The target is an HPt domain-containing protein from Micrococcaceae.

Target sequence: MVNATAPLVCIETLLELEESLGGERHLTRSFVSQYIEMWPQRFDRIYTAIVSGNNADALDSALSLRSSALMVGAAQLGELTNDLIQLLDCRSHPEATRKMASLLSCGNQTVGHLRTLCLCLDKP

Starting nanobody (VHH) sequence: QVQLVESGGGLVQAGGSLRLSCAASGITLSSARVGWYRQAPGKERELVAGITPLTGSPYYADSVKGRFTISRDNAKNTVYLQMNSLKPEDTAVYYCAANAFGGEPFEYWGQGTQVTVSS

Co-folded model of the target and the binder:
């Protein structure tokens, strides 16, 4: 059995977000939908920085990704992004490059899961 | 077995233009990470241009922005590099690189095509 220490999406975090938005499900869905739509650009920004050798931009992009992941409860993505940040801080380029593959897979799964959760929230 | 074949290099005077092509077989470039790199004598291989994995947006090294344009023809499974306003500093062997999604550094490389820009 393969087990992750964090869930792909922490439902409690999404419930806390909804509560902070006044319990308005359509606002929560809109916030999550914007996260979903920005994922390709966020990943590509980190990717471009790494392949261009721009470690400062890679760190800035990864910090931004981690913050946004935590806001929508994307716990596994947040953990992987934090691992990437540590590798970039140590300038461990081969390891950082390998982490990008894990980040891509996890981010795509996270977005798929969030999309499914948004559809369930929308059902009568 | 993946093959990348570059063509279109040659000798050109400064200020001139060249269009490089990279024809691929064994890999579908529309679903792959693709880029152009170059290596001048005595220098490390450097990024020239690429296409981002998820949005498909072009990106460029600062030294070529505004002069070079990367494009892709999915029907021909081919990537192009239009090089305008060439400078002697652009003299290098140009390589096409690709990788399937899955997180490796660029795994597949062409043999390269020589671009020589005379002053």

All structures and outcomes here are computed, with each verdict coming from a prediction model's interface score rather than an experiment.

## Step 1: Tyrosine in CDR3

P105->Y ranks about level with the starting design, which remains the reference. The binder's proline rests against target T97, whereas the tyrosine only grazes it. The larger ring finds no new partner in this setting.

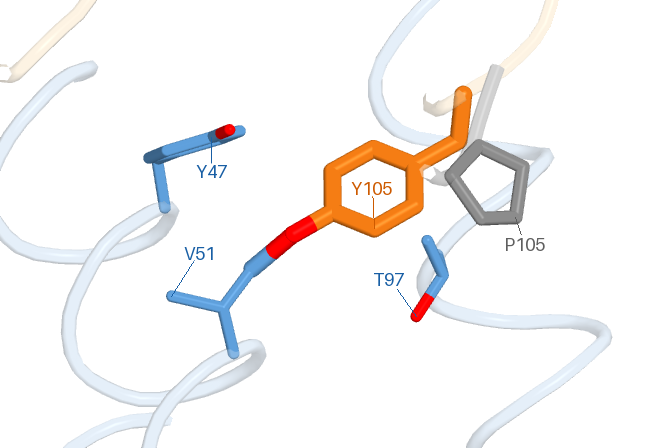
P105->Y near target Y47, V51 and T97, with the old side chain gray, the new one orange and target residues blue. Only one of the repeated predictions is pictured each time, with dashes for its possible hydrogen bonds; some don't hold up in repeat predictions, and the text doesn't count them.

## Step 2: The CDR3 glycines

G102->F + G103->S leaves predicted binding essentially unchanged and is not kept. Both glycines only skim target A101, as does the new serine, while the phenylalanine meets target F43, Y47, M100, A101 and L104. However, binder L54, F101 and P105 lose touch with target W39, L104 and T97, respectively, so gains and losses may cancel.

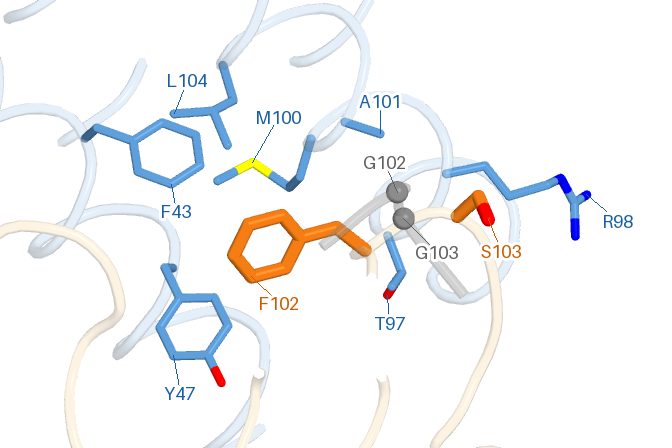
G102->F + G103->S near target F43, Y47, M100, A101 and L104, with the old binder laid onto the new pose.

## Step 3: Branched side chains in two loops

L54->V + G103->I ties with the reference, which stays. In CDR2, the shorter valine keeps the backbone hydrogen bond to target D44 but no longer reaches target W39 or L104. In CDR3, isoleucine picks up target Y47 and M100, while binder F101 leaves target L104. This looks like another even trade.

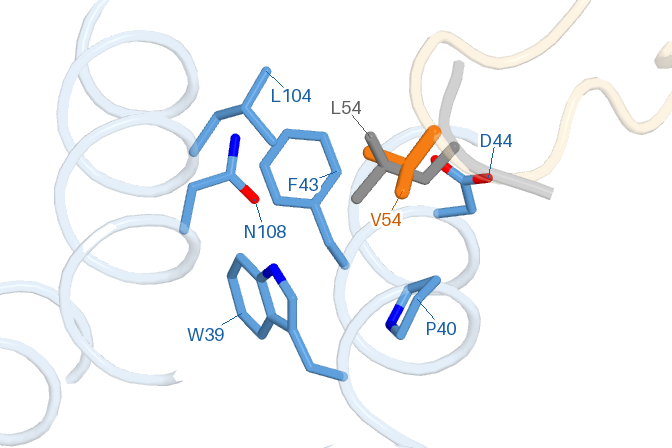
L54->V among target W39, P40, F43, D44 and L104.

## Step 4: Isoleucine at 52

T52->I, in CDR2, is far less likely to bind, by the model, and is discarded. The threonine sits against target D44 and hydrogen-bonds to it. The variant cannot be placed reliably, but a plausible cause is that isoleucine puts nonpolar bulk beside a carboxylate while removing its hydroxyl partner.

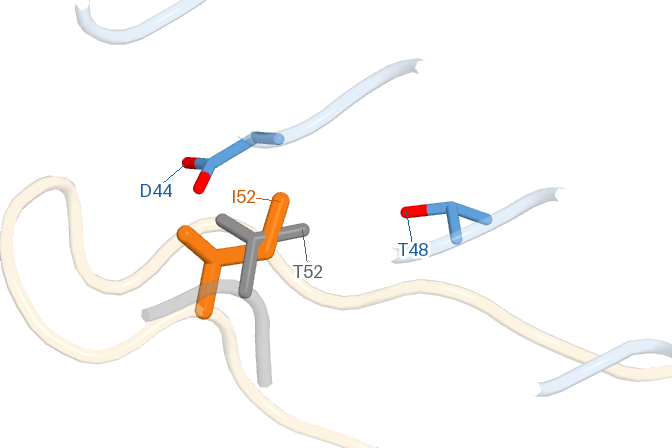
T52->I near target D44 and T48, with the variant laid onto the reference pose.

## Step 5: Valine at 55

With T55->V, also in CDR2, the ranking hardly moves and the reference stands. Valine has threonine's shape without its hydroxyl. It loses the side-chain hydrogen bond to target D44 but keeps the backbone one, along with packing against target P40 and Q41. This hydroxyl appears dispensable.

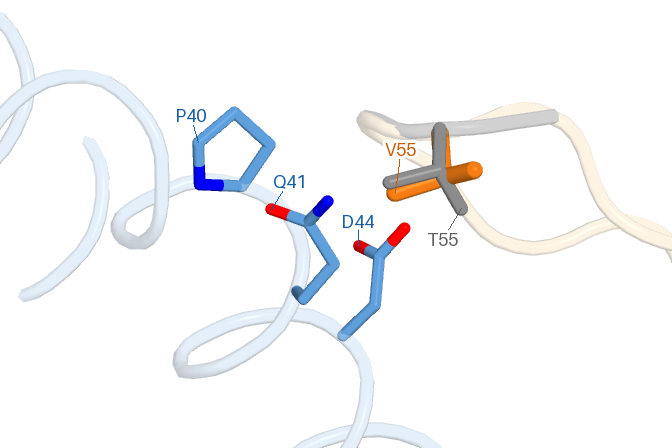
T55->V beside target P40, Q41 and D44.

## Step 6: Arginine at 59

Y59->R ranks far lower and is dropped. This CDR2 tyrosine lies across target Y47, T48 and V51, an uncharged stretch of helix. The model finds no dependable arrangement with arginine, perhaps because a flexible, charged chain covers that surface less well than a flat ring.

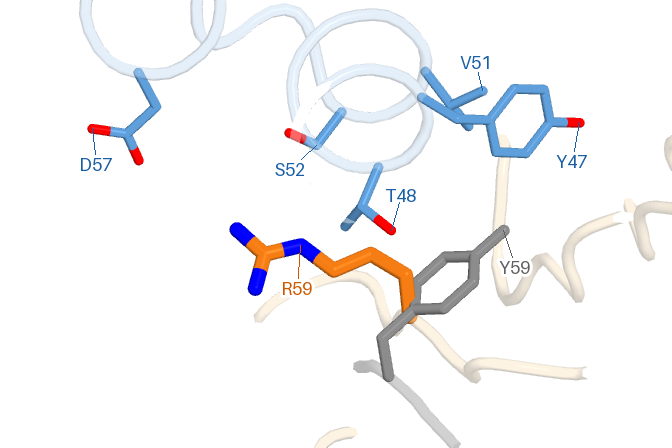
Y59->R with target Y47, T48, V51, S52 and D57.

## Step 7: Asparagine at 53

Predicted binding is much weaker with P53->N, so the CDR2 proline stays. It nestles against the aromatic rings of target F43 and Y47. The variant's placement is uncertain, but a polar amide is probably a poor partner for those rings.

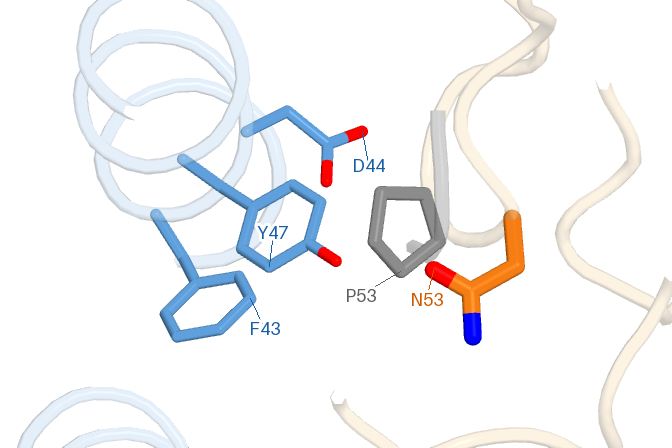
P53->N beside target F43, D44 and Y47.

## Step 8: Histidine in CDR1

R33->H is superior by the score and becomes the reference. Histidine leans on target Y47 just as arginine does, while binder L54 loses target W39 and binder Y59 loses target Y47. The contacts do not explain the gain, though a compact, mostly neutral ring may suit the target's tyrosine better.

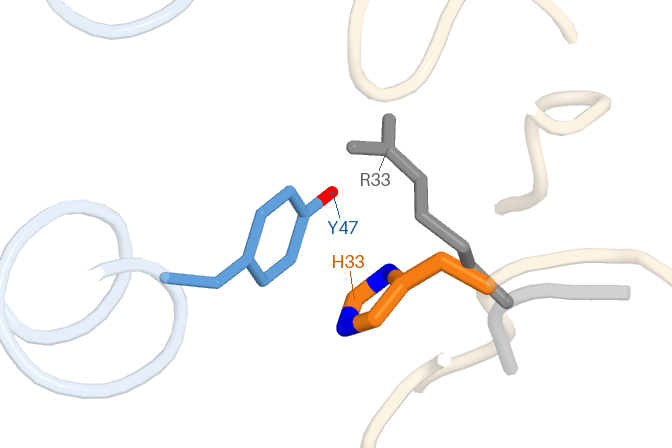
R33->H next to target Y47.

## Step 9: Positions 53 and 106

P53->L + F106->Y ranks far higher, and both mutations join H33 in the reference. In CDR2, proline touches target F43, D44 and Y47. Leucine keeps the Y47 contact and makes a backbone hydrogen bond to D44, plausibly through the NH that proline lacks.

In CDR3, residue 106 shifts from target V51 to T97, binder P105 leaves T97, and binder F101 gains target F43, Y47 and A101. Neither mutation is tested alone, so the credit belongs to the pair.

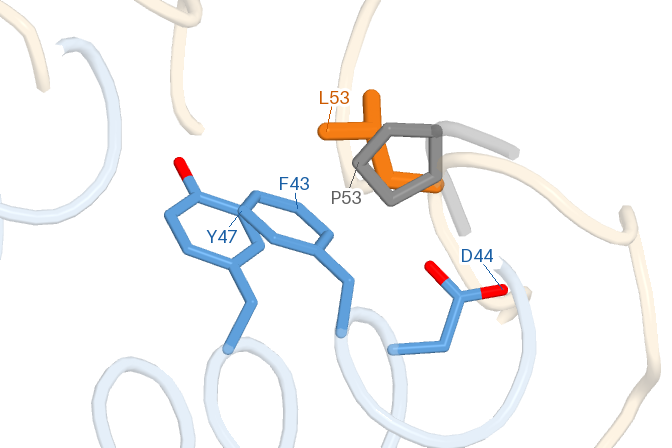
P53->L with target F43, D44 and Y47.

## Step 10: Glutamine and arginine in CDR2

By the model, L53->Q + L54->R is much less likely to bind, and both leucines stay. Together they cover target P40, F43, Y47 and L104 while their backbones bond to target D44. No trustworthy structure emerges for the variant. Polar side chains probably fit this greasy patch poorly, although either mutation could be responsible.

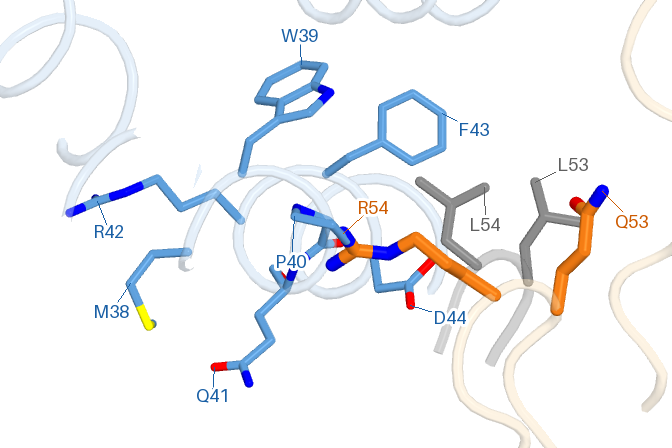
L53->Q + L54->R near target W39, P40, F43 and D44, with the variant laid onto the reference pose.

## Step 11: Arginine at 100

A100->R, in CDR3, is inferior by the score and is set aside. Alanine has no consistent contact with the target, and arginine merely brushes target Y47. Such sparse contacts leave the decline unexplained.

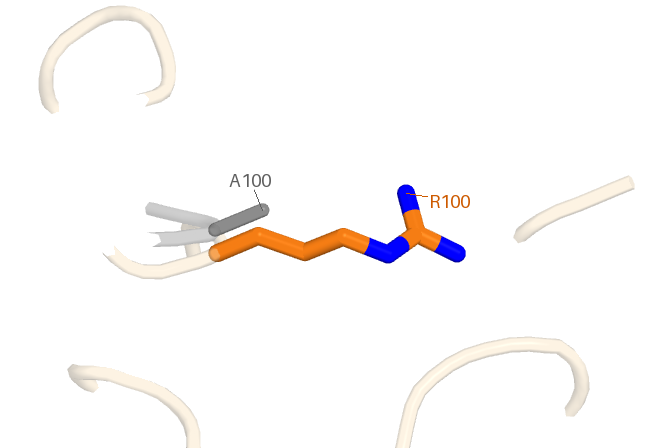
A100->R, with no target residue close enough to be drawn.

## Step 12: Larger side chains at 52 and 54

T52->M + L54->F weakens predicted binding and is not adopted. Methionine touches target D44 and T48 but lacks threonine's hydrogen bond to D44, while phenylalanine keeps leucine's partners. Binder L53 gains target L104, and binder T55 comes away from target P40 and Q41. The missing hydroxyl would fit step 4, but this pair does not isolate it.

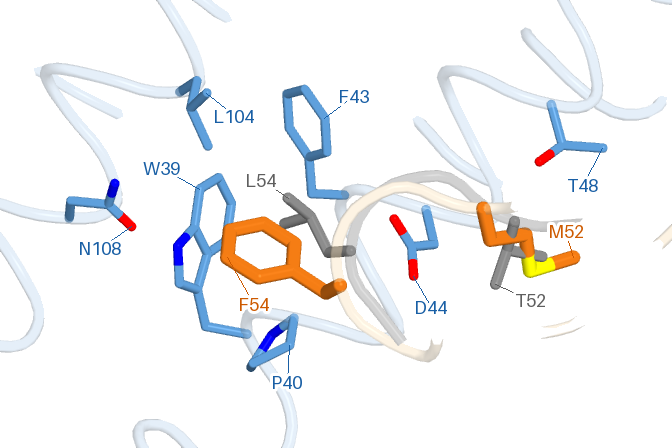
T52->M + L54->F among target P40, F43, D44, T48 and L104.

## Step 13: Tyrosine at 105 again

P105->Y now ranks far higher and enters the reference. Here the proline has no steady partner, whereas tyrosine hydrogen-bonds to target Y47 and lies against Y47, T97 and R98. Binder N99 also gains packing with target Y47.

The same mutation makes no real difference in step 1. The changes since then, at binder positions 33, 53 and 106, may seat CDR3 so that the ring can engage. A neutral result need not carry over once the surroundings change.

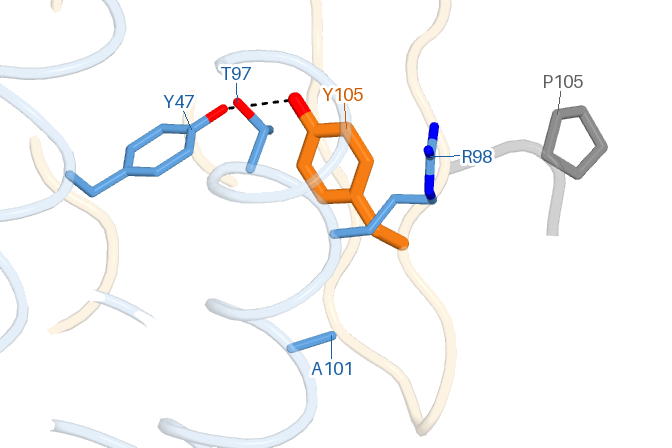
P105->Y near target Y47, T97, R98 and A101, with the old binder laid onto the new pose.

## Step 14: Phenylalanine at 53

L53->F ranks lower, so leucine is retained. In the current reference, leucine contacts target F43 and L104. Phenylalanine keeps L104 and the backbone bond to target D44 but loses F43, suggesting that shape matters here as well as hydrophobicity.

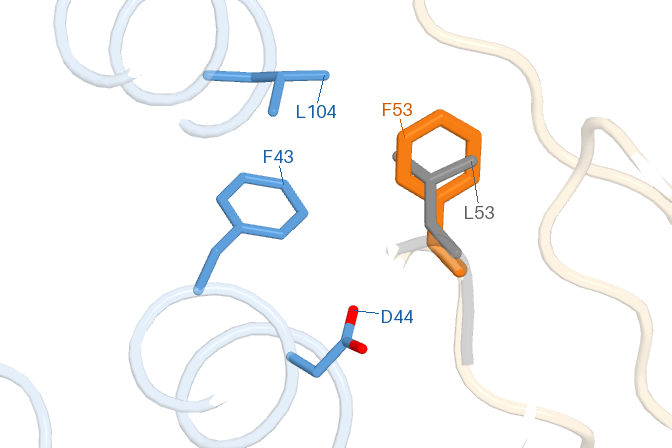
L53->F beside target F43, D44 and L104.

## Step 15: Glycine at 53

L53->G is far inferior by the score and is rejected. Packing against target F43 and L104 disappears, as does the backbone bond to target D44, although binder Y59 gains target V51. Glycine still has an NH, so leucine's side chain may both fill space and hold the backbone in position.

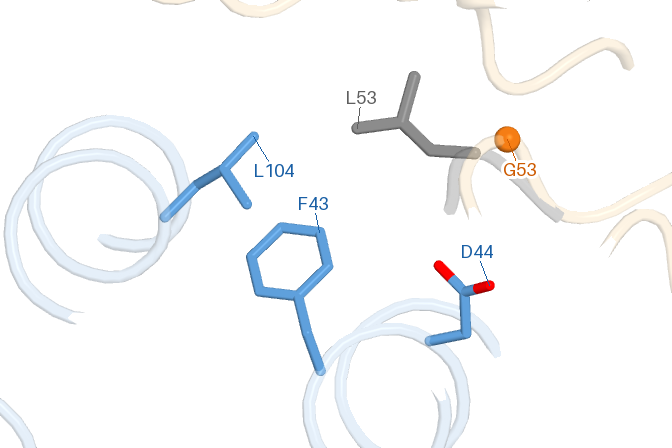
L53->G beside target F43, D44 and L104.

## Step 16: Glutamine at 99

Predicted binding is about the same with N99->Q, and asparagine stays in CDR3. The longer amide still touches target Y47 but loses the hydrogen bond to it, and binder Y105 loses its packing there too. Neither interaction seems essential.

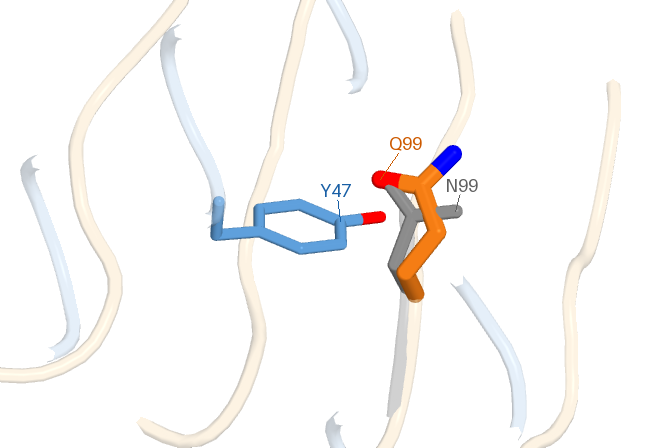
N99->Q next to target Y47.

## Step 17: Phenylalanine at 59

Y59->F ranks alongside the reference and does not replace it. Tyrosine contacts target T48, and phenylalanine contacts both T48 and V51. Read with step 6, this suggests that the ring matters more than its hydroxyl.

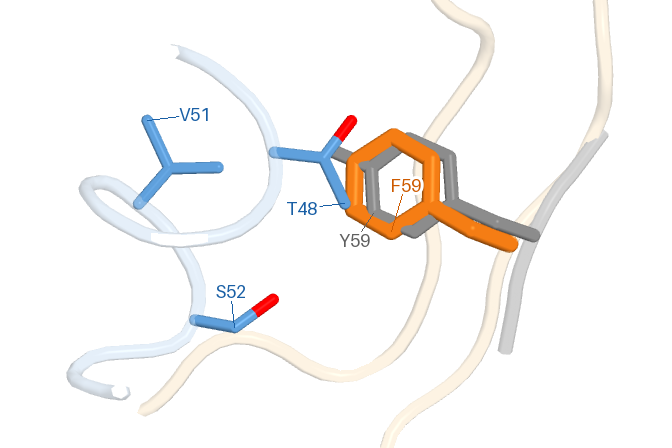
Y59->F with target T48, V51 and S52.

## The final design

The best design carries R33->H + P53->L + P105->Y + F106->Y. It ranks far higher than the start, and its interface is predicted with confidence.

Final sequence: QVQLVESGGGLVQAGGSLRLSCAASGITLSSAHVGWYRQAPGKERELVAGITLLTGSPYYADSVKGRFTISRDNAKNTVYLQMNSLKPEDTAVYYCAANAFGGEYYEYWGQGTQVTVSS

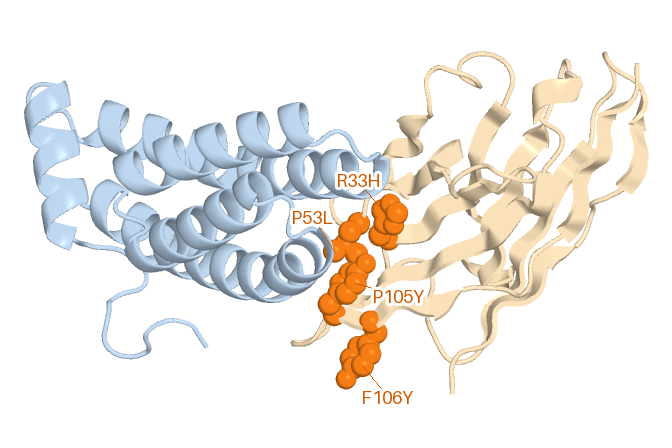
The whole final complex, with the target pale blue, the binder pale orange and side chains that differ from the start as orange spheres.

## What the predictions favor

The predictions favor a CDR2 that surrounds target D44 with hydrogen bonds, from the hydroxyl of binder T52 and the backbone of residues 53 to 55. Leucines at binder 53 and 54 together cover the neighboring nonpolar surface of target P40, F43 and L104. Valine is tolerated at 55, and at 54 in the one pairing tried. Binder position 59 favors an aromatic ring against target T48, with or without a hydroxyl.

The other focus is target Y47, where the model favors rings: binder H33, F101 and Y105. Binder F101 also spans target F43, M100, A101 and L104, while binder Y105 reaches target T97 and R98. The benefit of Y105 appears only in the design that already has H33, L53 and Y106. Either amide side chain serves at binder 99.

The predictions argue against replacing binder T52 with a larger nonpolar residue, putting a polar residue, glycine or phenylalanine at 53, or placing arginine at 59 or 100. Added hydrophobic bulk in CDR3 brings no predicted gain in the variants where it comes with lost contacts at binder 54 and 101.